# Editing an antibody Fv against a DUF2255 family protein from Actinomycetes

Target: MTLAQARTQTCTVITRGRRTGAHHVTRVWFTVIDAHFYAASRRGLQGDWLQNALHSGSLEVRAMGSSWRGPASLVAVEDAPRVVEAFAEKYYKHPKVIAAWRQHAPTFVEVDLREQNAAT

Starting Fv (VH and VL, each numbered sequentially): VH: EVQLVESGAEVKKPGSSVKVSCMASGGTFSRYYYSWVRQAPGQGLEWMGGIAPSYGGTNYAQKFQGRVTITADASTSTVYMELSSLRSEDTAVYYCAREPTPSLYTRRDSSSYVWGQGTTVTVSS VL: QSALTQPASLSGSPGQSITISCSGSSSNIDEDQPFSWYQQHPGKAPKLIIYDDDDRASGVSDRLSGSKSGTTASLTISGLQAEDEADYYCSSYDSNSELVFGGGTKLTVL

Co-folded model of the target and the binder:
Amino acid sequence: MTLAQARTQTCTVITRGRRTGAHHVTRVWFTVIDAHFYAASRRGLQGDWLQNALHSGSLEVRAMGSSWRGPASLVAVEDAPRVVEAFAEKYYKHPKVIAAWRQHAPTFVEVDLREQNAAT
Amino acid sequence: EVQLVESGAEVKKPGSSVKVSCMASGGTFSRYYYSWVRQAPGQGLEWMGGIAPSYGGTNYAQKFQGRVTITADASTSTVYMELSSLRSEDTAVYYCAREPTPSLYTRRDSSSYVWGQGTTVTVSS
Amino acid sequence: QSALTQPASLSGSPGQSITISCSGSSSNIDEDQPFSWYQQHPGKAPKLIIYDDDDRASGVSDRLSGSKSGTTASLTISGLQAEDEADYYCSSYDSNSELVFGGGTKLTVL
Repeated sequence: MTLAQARTQTCTVITRGRRTGAHHVTRVWFTVIDAHFYAASRRGLQGDWLQNALHSGSLEVRAMGSSWRGPASLVAVEDAPRVVEAFAEKYYKHPKVIAAWRQHAPTFVEVDLREQNAAT
Repeated sequence: EVQLVESGAEVKKPGSSVKVSCMASGGTFSRYYYSWVRQAPGQGLEWMGGIAPSYGGTNYAQKFQGRVTITADASTSTVYMELSSLRSEDTAVYYCAREPTPSLYTRRDSSSYVWGQGTTVTVSS
Repeated sequence: QSALTQPASLSGSPGQSITISCSGSSSNIDEDQPFSWYQQHPGKAPKLIIYDDDDRASGVSDRLSGSKSGTTASLTISGLQAEDEADYYCSSYDSNSELVFGGGTKLTVL
């Protein structure tokens, strides 16, 4: 993942429906820490894309015409504040959202991109 | 205060290679993005490529693909740029530059943007 | 050349304001990527003056301001002074994740 890809404001997460096999495509806020991708679920655990990713154990991520897939898991509640601060650095021009997330962090999914981190 | 210190000036023959070093002082070396930018005499700024040590990859300008290699050594906080098959038009000042990445380990302010002093590489026979 | 077009030269008188444009197109410049501006005096290294479209670097006069609309960035210098005479470069990342510099603008203060 290049710097420009990591800096872009949104990425697309792509999953397959658990029952139907239909593609689910959702635009999300994201950040990267130490080759691990983090996405915020607007609907939390009620989000279809998040449930599909947890069911399959992986998530496909697309940004600036490139695509990655890796193992996906929930960020533990105890670790959420660390991830919120990474989002705060990236989305510093959105102070109202960040203030809300500091009070009540959204659900985050972590994706390990090391297997899909092509040497770029 | 963070500085990028580049290696000294070099004079090279056409067809040879040059390897320029850029040592970062202070801070968390691996969490920044490092670029190499050159400037030929009387010309503009030209990006050659960069490296994101924490993201695990390199990214090269198409013009230099196949001739440039950028590496990082976290144990010495040093970024390297090697340019092969040198020609006279490779005569330039070579700058290393650092910029923040989207992570909690780099501040998104002017202190995260640092340029080296430049290394003059002269290619002549 | 590049995805970013700047005027080759501009001039102004002391006390005037000038604006340097940096034009890309949506086909090759990512609208989400921030623009930076650099000032370079003769014989010196480039100096960052604007980052993240409109944030001034430490020690840069408030006479210098940046803005962006779509894929076009602008640098405005008000109250021109002799020390503003320099080369100015814009930069941003293109759609291929390559850092692009504009061709540079030579600013002359008469």

All structures and binding changes here were computed predictions, not measurements.

## VH S54T + P102F

In CDR-H2, VH S54 made a backbone hydrogen bond with target A35, while P102 in CDR-H3 packed on target A6 and R7. With both edits, the complex was predicted to form less readily than the starting one. The mutant had no reliable pose, and neither edit could be blamed individually.

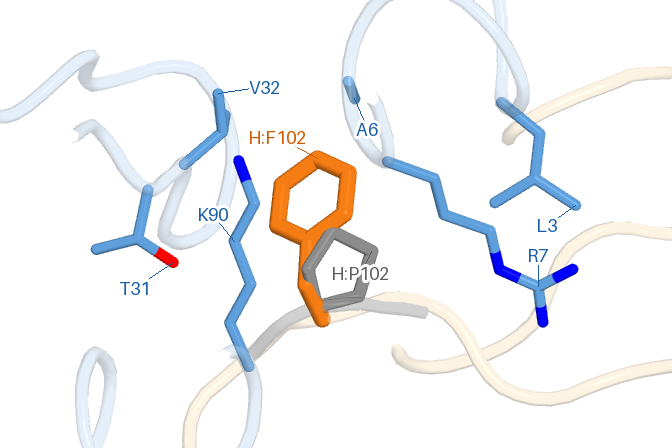
VH P102F near target A6, R7 and V32, with the old side chain gray, the new one orange and target residues blue. Only one of the repeated predictions is pictured each time, with dashes for its possible hydrogen bonds; the text counts only contacts that most of the models share.

## VH S103V

VH S103 in CDR-H3 only grazed target V32 and E89. The mutant's modelled interaction lost strength against the running best, still the starting Fv. Its placement was uncertain, but a branched valine may have suited this loop less well than a small, polar serine.

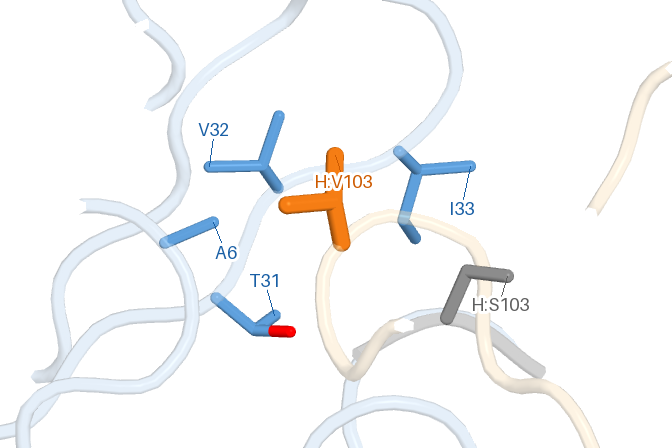
VH S103V, laid onto the earlier design's pose, near target A6, T31, V32 and I33.

## VH E99F

VH E99 in CDR-H3 packed on target L3 and formed a salt bridge with R7. With phenylalanine there, predicted affinity fell sharply. No trustworthy pose emerged, though a bulky ring plausibly fitted poorly where an acid had met arginine.

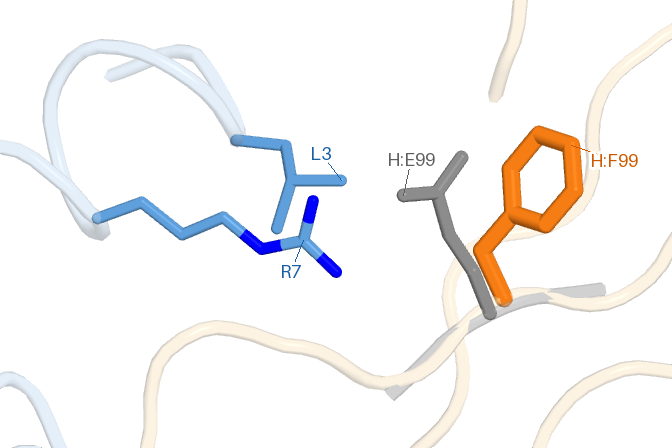
VH E99F, laid onto the earlier design's pose, near target L3 and R7.

## VH Y105K

VH Y105, also in CDR-H3, lightly touched target I33 and D34. As a result of the edit, computed affinity decreased steeply. The mutant could not be placed with confidence, and the tyrosine's faint contacts did not explain so large a loss. Perhaps its ring supported the loop.

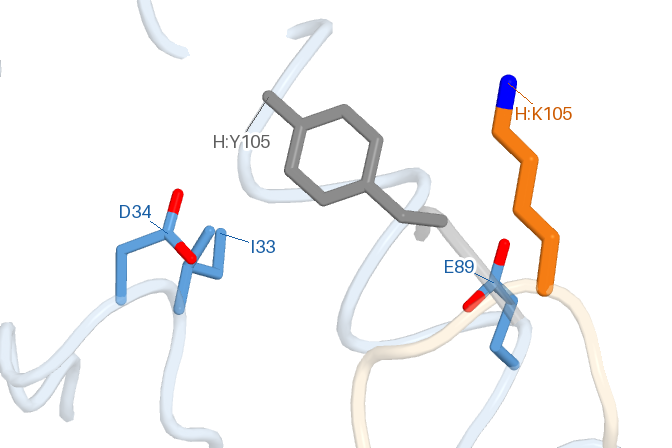
VH Y105K near target I33, D34 and E89.

## VL D30I

VL D30 in CDR-L1 brushed target T8 and M64. With isoleucine in its place, the complex was predicted to form more readily, and this mutant became the running best. I30 packed on the target's loop residue M64, and VH Y55 gained packing on target D34. A hydrophobic side chain probably made a better neighbor for methionine than a carboxylate had.

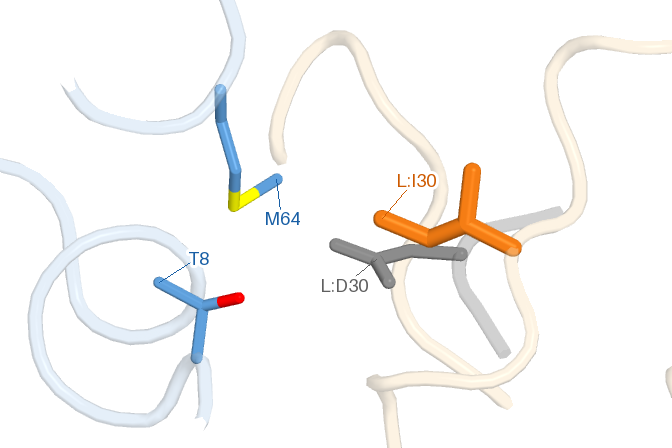
VL D30I near target T8 and M64.

## VH S54T + S112G

In the running best, neither VH S54 nor S112 in CDR-H3 touched the target consistently. The mutant's predicted interaction kept about the same strength, and the edits were not retained. T54 grazed target D34, G112 made no stable contact, and VH R108 lost its backbone hydrogen bond to target E89. This tolerance hinted that P102F had caused the earlier pair's loss, although the backgrounds differed.

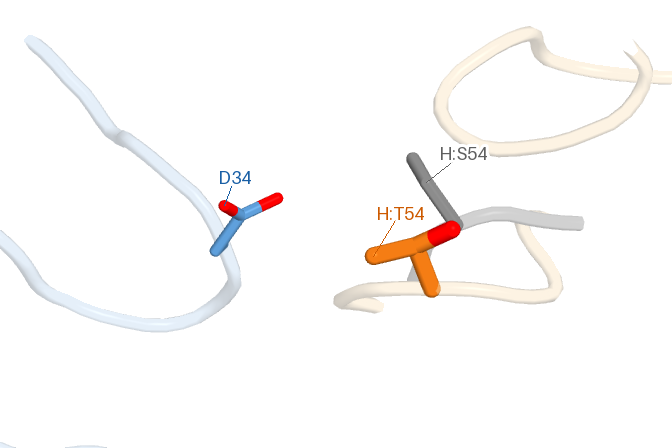
VH S54T near target D34.

## VH Y55L + T106I

VH Y55 in CDR-H2 packed on target V32 and D34, while T106 in CDR-H3 just reached target E89. With both edits in the binder, predicted affinity rose, giving a new running best.

L55 packed on target L3, A6 and V32 and made a backbone hydrogen bond with M1. I106 still only grazed target E89, and VH P102 lost its packing on target R7. Leucine seemed well matched to the nonpolar patch shared by the target's N-terminal helix and strand, but this mutant alone could not apportion the credit.

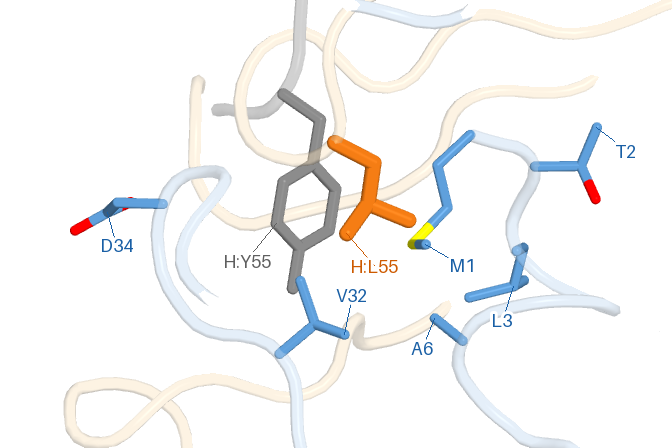
VH Y55L near target M1, L3, A6, V32 and D34.

## VH S103V on the updated background

VH S103 now lightly touched target V32, I33 and E89. As a result of the edit, modelled affinity decreased, as it had before. V103 only brushed target V32 and D34. VH P102 regained packing on target R7, but the VH R31 salt bridge to target D34 and the VH L55 backbone bond to target M1 disappeared. Valine may have shifted the loop without adding useful packing of its own.

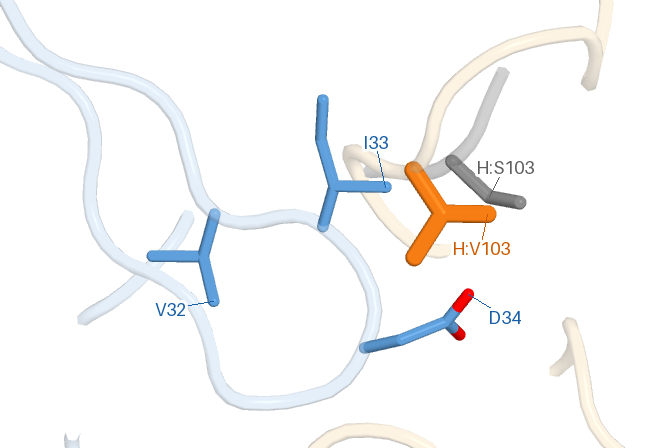
VH S103V near target V32, I33 and D34.

## VH T101I

VH T101 in CDR-H3 packed on target L3. With isoleucine there, the complex was predicted to form about as readily, so threonine stayed. I101 also packed on L3, and VH P102 picked up target R7 and K90. Meanwhile, VH R31 lost its salt bridge to target D34, VH L55 its packing on target A6, and VH P100 its backbone bond to target R7. Gains and losses apparently cancelled.

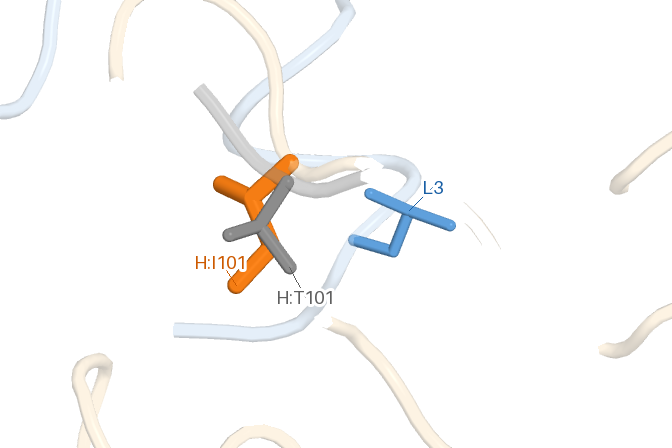
VH T101I near target L3.

## VL D94Y

VL D94 in CDR-L3 had only marginal contact with target M64. The mutant's computed interaction was weaker than that of the running best. Y94 still only skimmed M64. VL I30 recovered packing on that methionine, which had lapsed in the running best, while VL D55 stopped packing on target Y92. These small shifts did not clearly explain the loss.

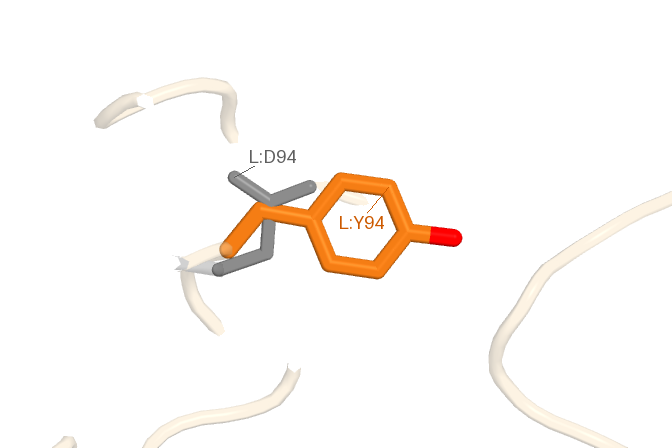
VL D94Y, with no target residue close enough to be drawn.

## VH L55Y

VH L55 packed on target L3, A6 and V32 and bonded to the backbone of M1. When tyrosine was put back, with VH I106 retained, predicted affinity fell. Y55 packed only on target D34, and VH R31 lost its salt bridge to that residue. This reversion isolated leucine's benefit, probably a closer fit to the nonpolar patch. The contribution of T106I remained unknown.

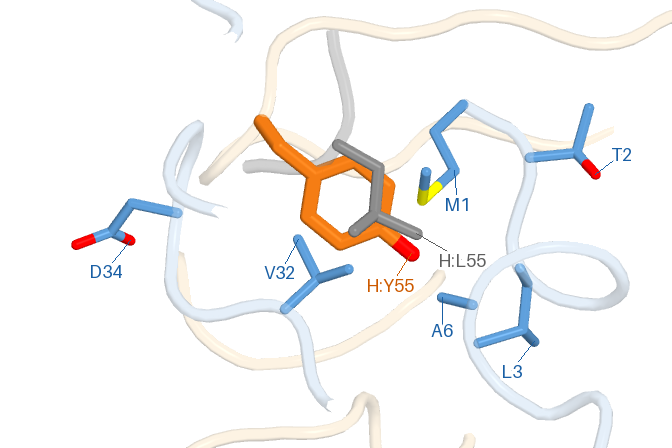
VH L55Y near target M1, L3, A6, V32 and D34.

## VH N59T

VH N59 in CDR-H2 packed on target T2. After the edit, modelled affinity held roughly steady, and asparagine was kept. T59 made only glancing contact with T2, and VH L55 lost its backbone bond to target M1, suggesting that neither interaction mattered much.

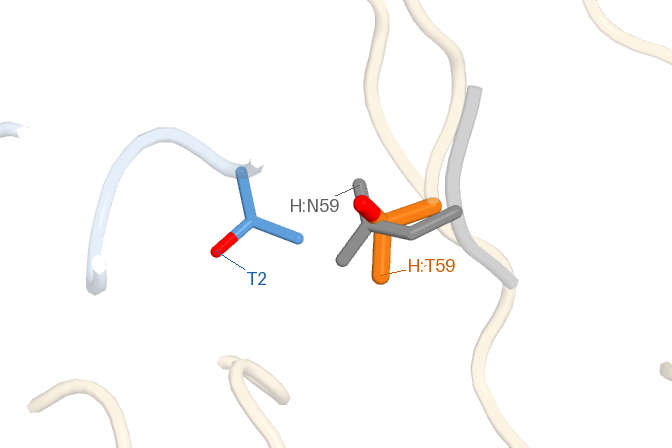
VH N59T near target T2.

## VH P102F + S103V

VH P102 packed on target A6, and S103 grazed target V32, I33 and E89. With these two edits, the complex was predicted to form less readily. F102 packed on target V32 instead, while V103 brushed T31, A86 and E89. The VH R31 salt bridge and the VH L55 backbone bond were both lost, as with S103V alone. Valine might therefore have accounted for the decline, leaving phenylalanine's share unclear.

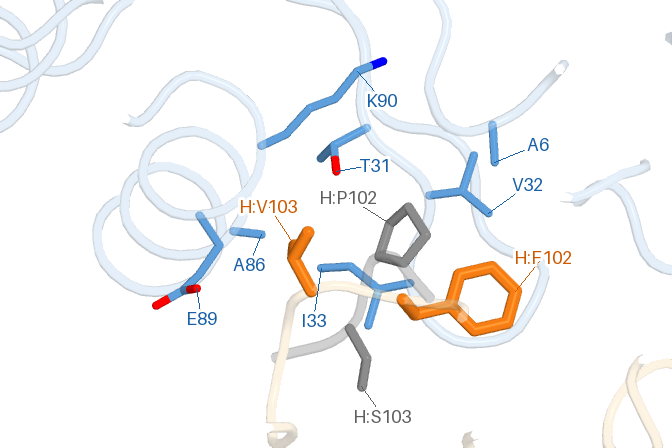
VH P102F + S103V near target A6, T31, V32, A86 and E89.

## VL Y93F + S95F

In CDR-L3, VL Y93 packed on target L3 and A4, and S95 lightly touched target M64. The mutant's predicted interaction lost a great deal of strength against the running best. Yet F93 kept the same packing, F95 still only grazed M64, and VL I30 gained packing on M64. The contacts offered no explanation, and the missing tyrosine hydroxyl could not be separated from the added bulk at position 95.

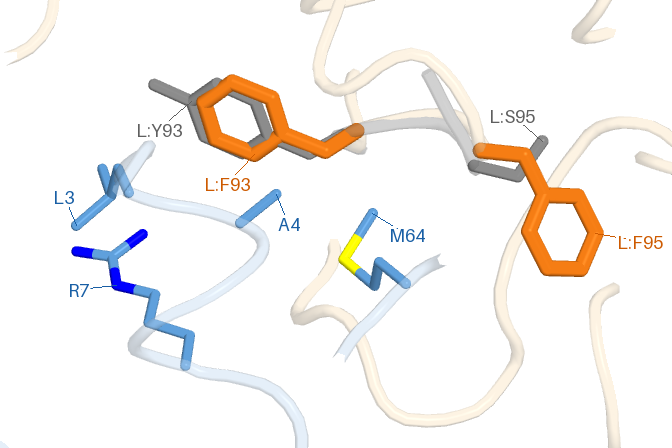
VL Y93F + S95F near target L3, A4, R7 and M64.

## VH L104P

VH L104 in CDR-H3 packed on target A86. With proline in this position, predicted affinity rose, and the mutant became the running best.

P104 packed on target I33 in the strand and on R82, E85 and A86 in the helix. VH P102 and R108 gained packing on target R7, and R108 also on E89. The improvement came despite VH E99 losing its salt bridge to target R7 and VH L55 losing its contacts with target M1 and A6. Proline's compact ring and restricted backbone may have settled the loop between strand and helix.

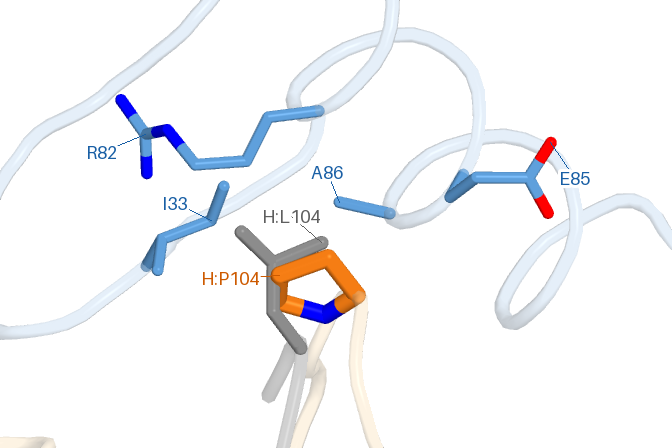
VH L104P near target I33, R82, E85 and A86.

## VL Y51P

VL Y51, a framework residue, had no consistent contact with the target. Following the edit, computed affinity was about unchanged, so tyrosine stayed. P51 also made no lasting contact. Neighboring VL D52 gained a salt bridge to target K93 and lost packing on Y92, apparently an even trade.

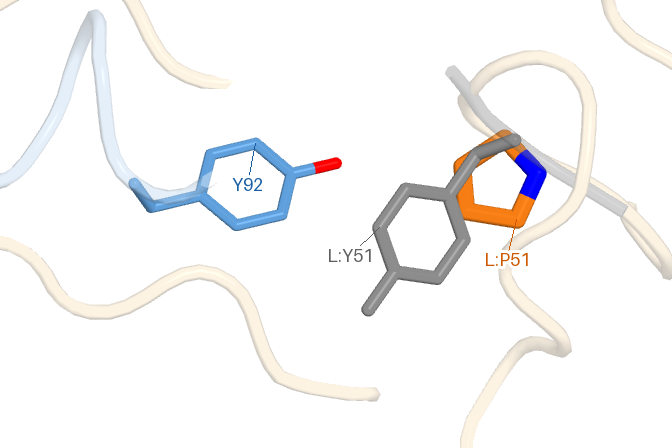
VL Y51P near target Y92.

## The overall best design

The best design carried VL D30I and VH Y55L + T106I + L104P. It was predicted to bind far better than the starting Fv, with moderate confidence in the modelled interface.

Its sequence: VH: EVQLVESGAEVKKPGSSVKVSCMASGGTFSRYYYSWVRQAPGQGLEWMGGIAPSLGGTNYAQKFQGRVTITADASTSTVYMELSSLRSEDTAVYYCAREPTPSPYIRRDSSSYVWGQGTTVTVSS VL: QSALTQPASLSGSPGQSITISCSGSSSNIIEDQPFSWYQQHPGKAPKLIIYDDDDRASGVSDRLSGSKSGTTASLTISGLQAEDEADYYCSSYDSNSELVFGGGTKLTVL

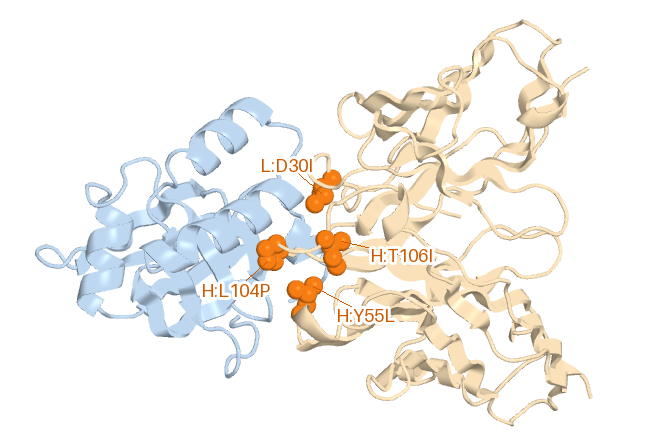
The whole final complex, with the target pale blue, the binder pale orange and side chains that differ from the start as orange spheres.

## What this target wants from a binder

The predictions favored close packing around the target's N-terminal helix. VH Y33, E99 and T101 and VL Y93 covered target L3, VL Q33 and Y93 met A4, and VH P102 lay against A6 and R7. Compact nonpolar side chains were preferred nearby: leucine at VH 55 against target V32, and proline at VH 104 between target I33 and the R82–A86 stretch of helix. Isoleucine was favored over aspartate at VL 30, although its packing on target M64 came and went.

The polar contacts called for complementary partners. VH R31 paired with target D34, the acidic VL D52, D54 and D55 engaged target Y92 and K93, and VL D32 and S97 hydrogen bonded to target T8 and T2, respectively. These positions were never edited, so their importance was inferred from the structures alone.

The predictions argued most strongly against VH E99F, VH Y105K and VL Y93F + S95F, and also against VH S103V, VL D94Y and both pairs containing VH P102F. Every mutant that introduced an aromatic ring fared worse, and a faint target contact was no guarantee that a residue could be replaced freely.